# Minibinder variants against the head-to-tail stopper

The target was the head-to-tail stopper.

Target sequence: MAVVLADRQLTVRVLDHPWARDANGVPIPPDPNQKPAARGTWPGAALEQQDGSWSLRLDPAAWPVEPGDTVEDETGMTWTITTARVHRVPGVPAVDYVQATATLNPPEVP

Starting binder sequence: SNLNLSDAEKQRRLKAFGRYIEVITVKYGDDVTDEMLQEAAALVDQGASAKDMAAFLERKVLESIANN

All structures and binding effects described here were predicted by computation, and none was measured experimentally.

## Helix 1 opposite target Arg57 and Val95

Predicted binding to the target fell sharply after G18V. In the starting design, which served as the first baseline, binder Gly18 sat in helix 1 and only grazed target Arg57 and Val95. With valine there, the binder could not be placed on the target with confidence. Glycine lets a helix approach another surface closely, so a branched side chain may have had too little room.

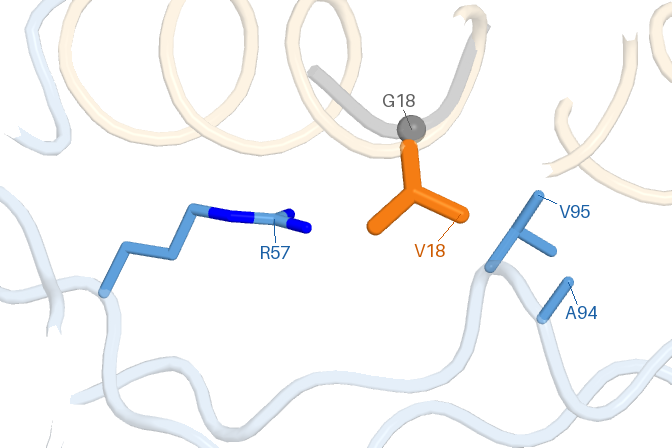
G18V laid onto the baseline pose, with the old residue in gray, the new side chain in orange and target Arg57, Ala94 and Val95 in blue. Only one of the repeated predictions is pictured each time, with dashes for its possible hydrogen bonds; the description keeps to bonds found in a majority of the models.

For binding to the target, G18K was predicted to be detrimental. Where glycine had made little contact, the lysine lay against target Met1, Val4 and Val95 and hydrogen-bonded to the backbones of Met1 and Asp96. The binder shifted, gaining further contacts near the start of the target chain, while its Glu22, Val23 and Val26 lost target Arg57, Leu5 and Ala45, respectively. A flexible lysine may escape a tight space more easily than valine, but apparently at the cost of displacing the helix.

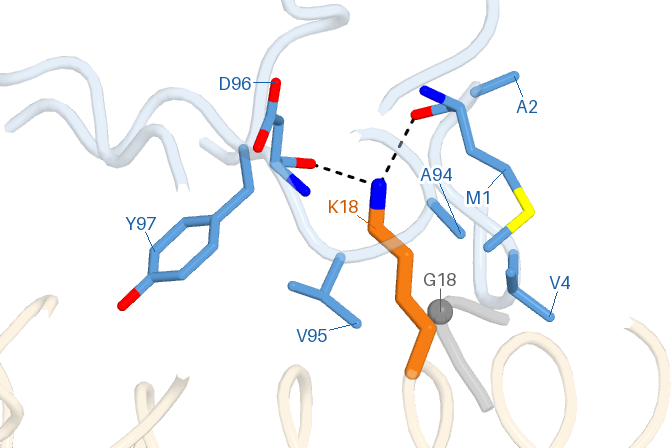
G18K with target Met1, Val4, Val95 and Asp96 among the surrounding residues.

T25M yielded a binder expected to grip the target far less firmly than the baseline. Binder Thr25, further along helix 1, had hydrogen-bonded to target Arg57 and rested against Tyr97. The methionine variant gave no reliable bound arrangement. Methionine is longer and has no hydroxyl, so both crowding and the loss of the hydrogen bond were plausible causes.

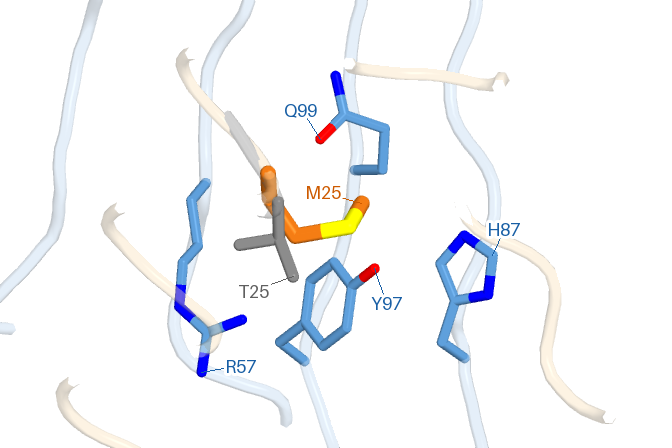
T25M superimposed on the baseline pose, beside target Arg57, His87, Tyr97 and Gln99.

Applied to this binder, E22D gave predicted binding about equal to the baseline's. Glu22 in helix 1 had leaned on target Arg57. The shorter aspartate kept that contact, formed a salt bridge with the arginine, and both touched target Ala6 and hydrogen-bonded to its backbone. Elsewhere, binder Leu37 lost target Val89. The new polar contacts brought no net gain, perhaps because a charged group must shed water to make them, and the mutation was not kept.

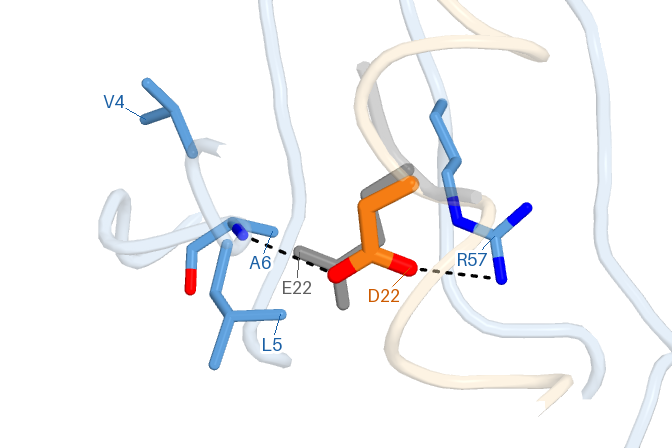
E22D with target Val4, Leu5, Ala6 and Arg57.

## Helix 2 and the connecting loop

After Q38V, computed binding to the target was greatly reduced. Binder Gln38 in helix 2 had lain against target Val89, and the variant had no dependable pose. Although valine might seem a good match for a nonpolar neighbor, it has less reach than glutamine, lacks its hydrogen-bonding amide and is less favorable in a helix. Any of these differences could have contributed.

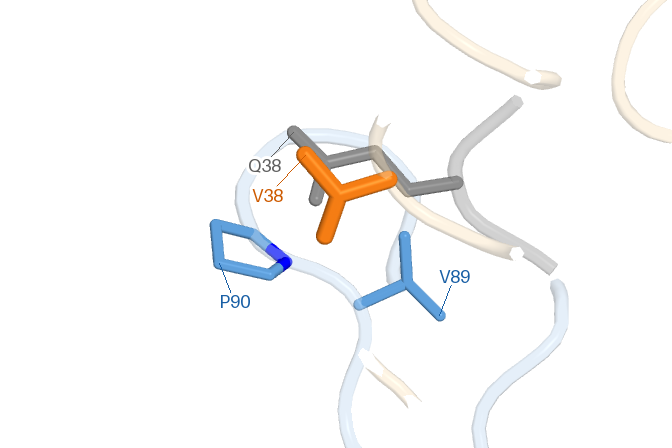
Q38V with target Val89 and Pro90.

V32T was strongly detrimental to predicted binding. Val32, in the binder loop between helices 1 and 2, had only brushed target Arg85, His87 and Tyr97. Threonine has nearly the same shape, yet the complex could no longer be modelled confidently. Such light contacts did not explain so large an effect, though a hydroxyl in place of a methyl group might have unsettled the loop.

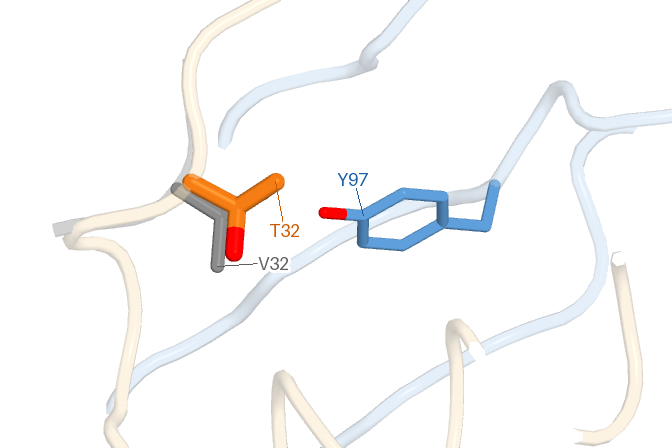
V32T laid onto the baseline pose near target Tyr97.

## Helix 1 opposite target Ala6 and the strands

R19I produced a binder predicted to hold the target much more weakly than the baseline. Binder Arg19 in helix 1 had no consistent target partner at this stage, so no lost contact accounted for the result. The isoleucine variant's placement was uncertain. Replacing a charged, helix-friendly residue with a nonpolar, beta-branched one may have affected the helix itself.

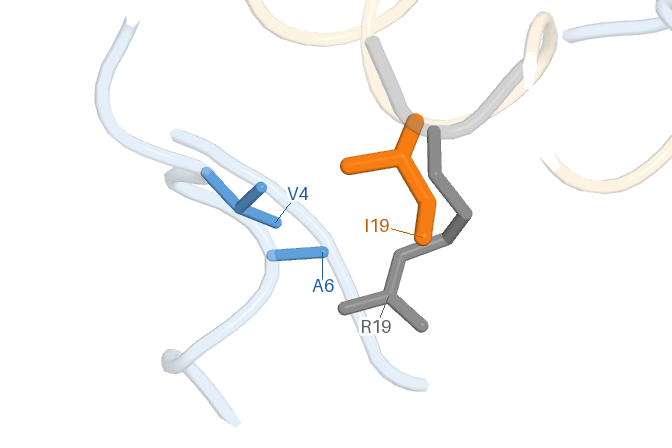
R19I overlaid on the baseline pose, with target Val4 and Ala6.

E22L, applied to the starting design, yielded a tighter predicted binder and became the new baseline. Whereas the glutamate had touched only target Arg57, the leucine nestled among Ala6, Arg57 and Leu58. The pose shifted, bringing binder Arg19 against target Pro43 and binder Tyr20 against target Val3 and Val4. In exchange, binder Leu14 and Lys27 left target Val92 and Leu47, and binder Val26 lost its backbone hydrogen bond to target Ser55. Together with E22D, this suggested that nonpolar packing was worth more here than pairing charges with the arginine.

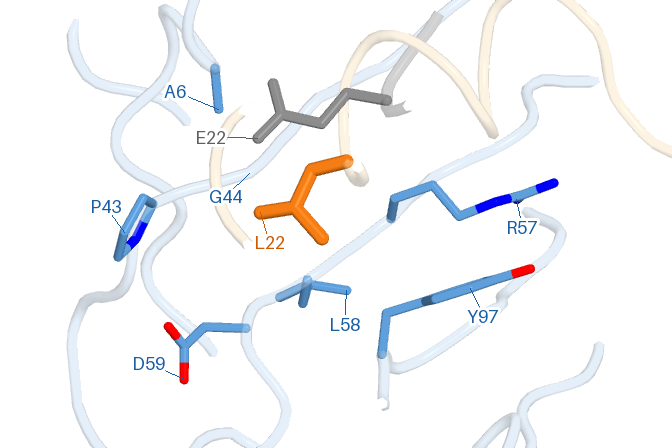
E22L with target Ala6, Pro43, Arg57, Leu58 and their neighbors.

Modelled binding after V26Y was far weaker than that of the new baseline. Binder Val26, near the end of helix 1, had fitted against two target strands, spanning Ala45 to Leu47 and Ser55 to Arg57. Tyrosine retained only Leu47, Ser55 and Arg57. Binder Leu22 also lost target Leu58, and binder Gln38 lost target Val89. The ring was probably too large for a surface that valine fitted closely.

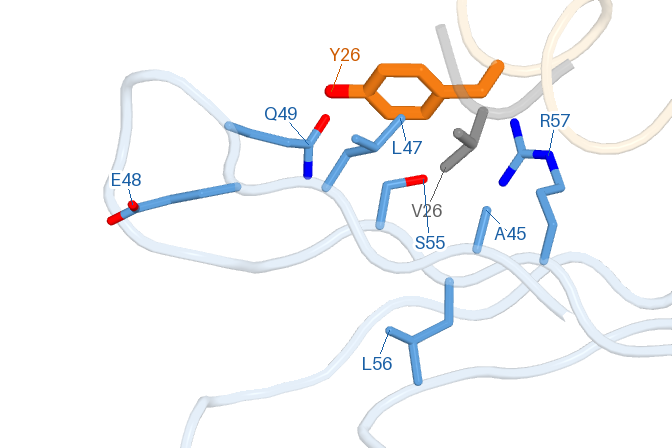
V26Y with target residues including Ala45, Leu47, Ser55, Leu56 and Arg57.

For target binding, T25Y was computed to be highly detrimental. In this baseline, binder Thr25 held target Arg57 through both side-chain and backbone hydrogen bonds. Tyrosine kept the contact with target Tyr97 but made neither bond. Binder Ala41 gained target Val92, while binder Ile21 lost target Tyr97 and binder Leu22 lost target Ala6 and Leu58. As with methionine, a long side chain seemed unable to replace threonine, even one with its own hydroxyl.

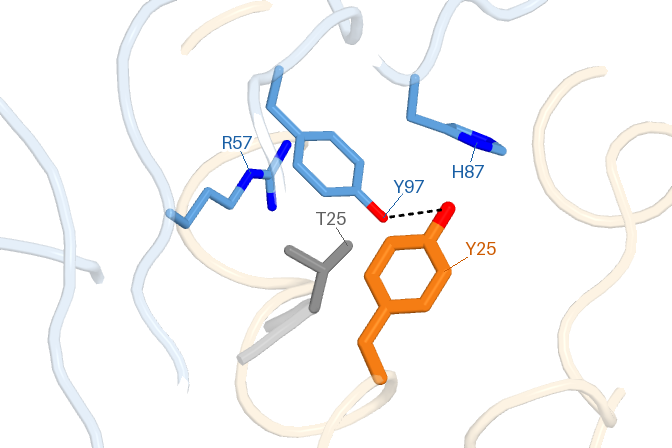
T25Y with target Arg57, His87 and Tyr97.

## Helix 1 between target Leu5, Val95 and Tyr97

F17L yielded a binder predicted to grip the target more firmly, and it was carried forward to make E22L+F17L the baseline. Both phenylalanine and leucine at this helix 1 position rested on target Val95, so the contacts did not explain the gain. The smaller leucine may simply have fitted more comfortably while keeping the contact nonpolar.

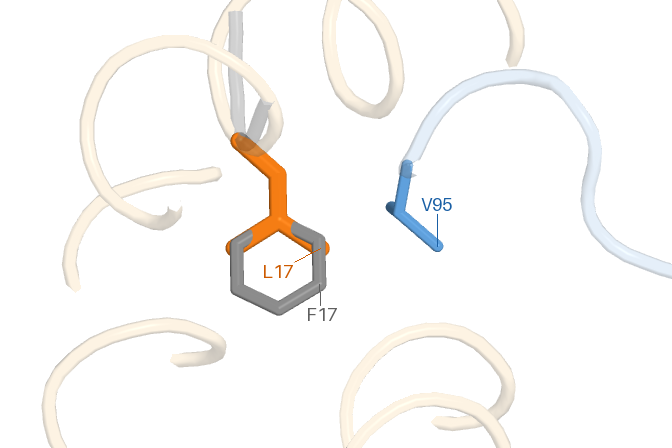
F17L beside target Val95.

Introduced into this baseline, R19V gave a much looser predicted binder. By now binder Arg19 lay against target Leu5 and Pro43, with a backbone-to-backbone hydrogen bond to Ala6. Valine made no lasting target contact, and the binder moved. Its Tyr20 lost target Val3 and Leu5, and its Ile21 lost target Tyr97. Some starting contacts returned, including binder Leu14 with target Val92, but did not compensate. Both beta-branched replacements at position 19 had fared badly, suggesting that arginine's reach, charge or helix preference mattered.

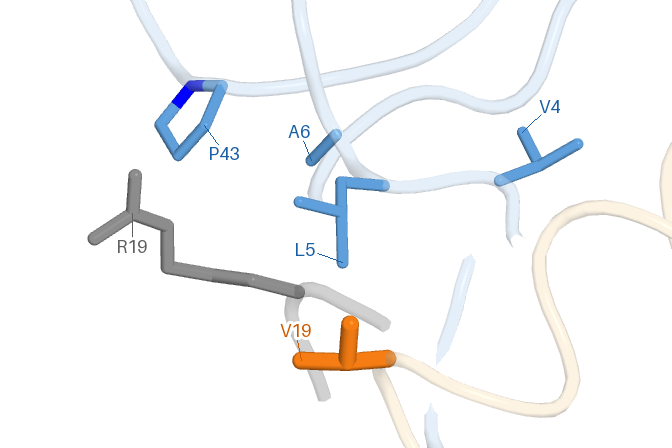
R19V with target Val4, Leu5, Ala6 and Pro43.

After T25Y was tried on the E22L+F17L baseline, predicted binding again dropped steeply. Tyrosine still touched target Tyr97 and still gave up threonine's hydrogen bonds to Arg57. Binder Ala41 picked up target Val92, but binder Arg19, Ile21 and Leu22 parted from target Leu5, Tyr97 and Leu58, respectively. The smaller residue at position 17 had evidently not made tyrosine acceptable two turns away.

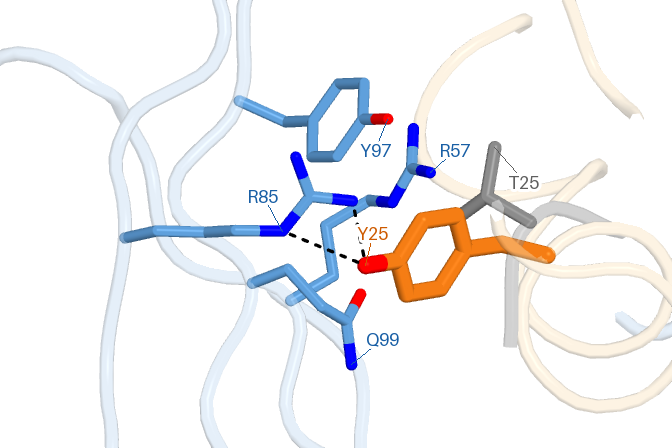
T25Y with the baseline binder laid onto the variant's pose, showing target Arg57, Arg85, Tyr97 and Gln99.

For binding to the target, Y20F was predicted to be roughly neutral. Both rings at this helix 1 position covered target Val3, Val4 and Leu5. That implied that the ring did the work against this nonpolar stretch and that the hydroxyl added little. The baseline kept Tyr20.

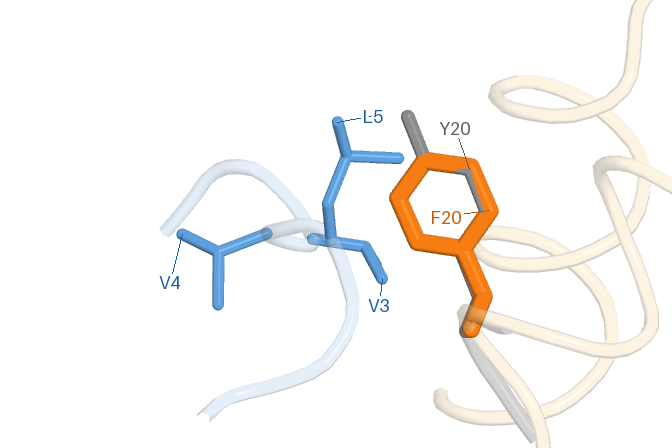
Y20F with target Val3, Val4 and Leu5.

I21V gave a binder with a firmer computed hold on the target, and the mutation joined the baseline. Valine, one carbon smaller, preserved isoleucine's contacts from helix 1 to target Val95 and Tyr97. Binder Ala41 in helix 2 gained target Val92, while binder Leu22 and Val23 lost target Leu58 and Ala6. Trimming the side chain may have let helix 2 settle closer, although the mixed contact changes left the cause uncertain.

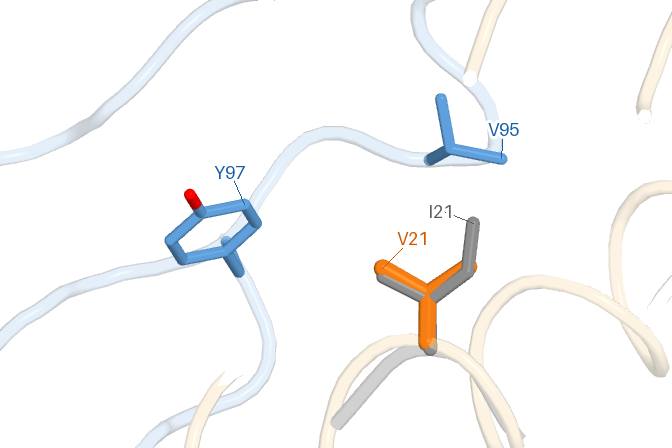
I21V with target Val95 and Tyr97.

L22W, applied to the E22L+F17L+I21V baseline, yielded a looser predicted binder and was not kept. Binder Leu22 now sat against target Pro43, Gly44 and Arg57. Tryptophan retained these partners and added Asp59 and Tyr97, but binder Val26 lost target Leu56 and binder Asp34 lost target Val89. The bulky ring appeared to gain local contact at the expense of the fit elsewhere.

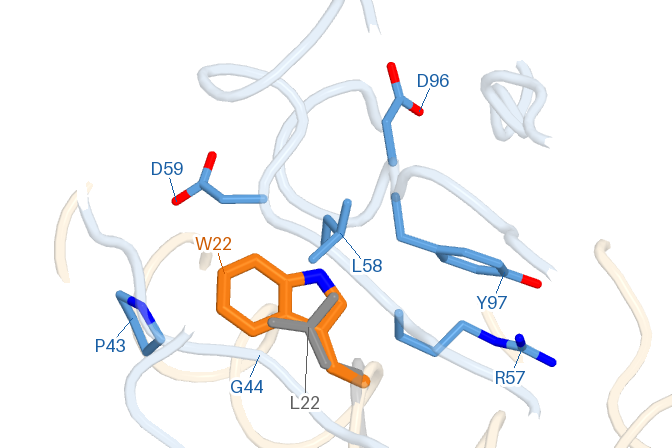
L22W with target residues including Pro43, Gly44, Arg57, Asp59 and Tyr97.

## The whole interface

The best design of the series was E22L+F17L+I21V. It was predicted to bind far better than the starting design, and its interface was modelled with confidence.

Final binder sequence: SNLNLSDAEKQRRLKALGRYVLVITVKYGDDVTDEMLQEAAALVDQGASAKDMAAFLERKVLESIANN

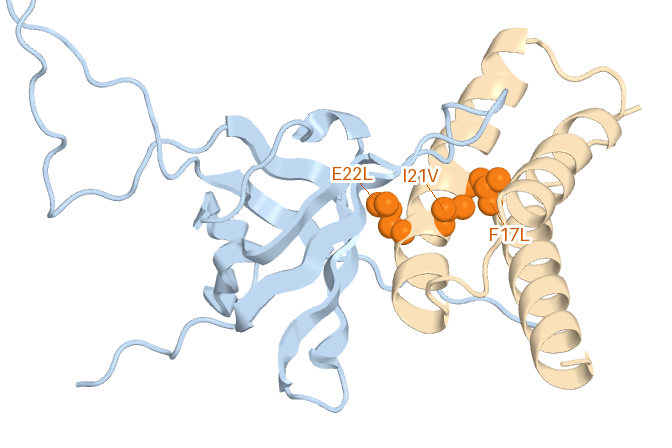
The final complex, with the target in pale blue, the binder in pale orange and the side chains changed by E22L+F17L+I21V as orange spheres.

The predictions favored an interface carried by binder helix 1, with modestly sized nonpolar side chains along it. Leu17 met target Val95, Val21 met Val95 and Tyr97, Leu22 met Pro43, Gly44 and Arg57, and Val26 spanned the strands around Ala46 and Leu56. On the same helix, they favored glycine at 18, arginine at 19, an aromatic ring at 20 and threonine at 25 to hydrogen-bond with target Arg57. In the final model, binder Arg19 also formed a salt bridge with target Asp7.

Helix 2 gave support, with binder Asp34 and Gln38 hydrogen-bonding to target His87 and the Pro90 backbone, and binder Leu37 and Ala41 touching target Val89 and Val92. From helix 3, binder Lys51 and Ala54 reached target Ala2 and Val3.

The predictions disfavored bulky replacements at binder positions 22, 25 and 26, added side chains at 18, beta-branched nonpolar residues at 19 and 38, and a polar threonine at 32. Overall, they favored side chains that fitted the available space over larger ones that merely touched more of the target.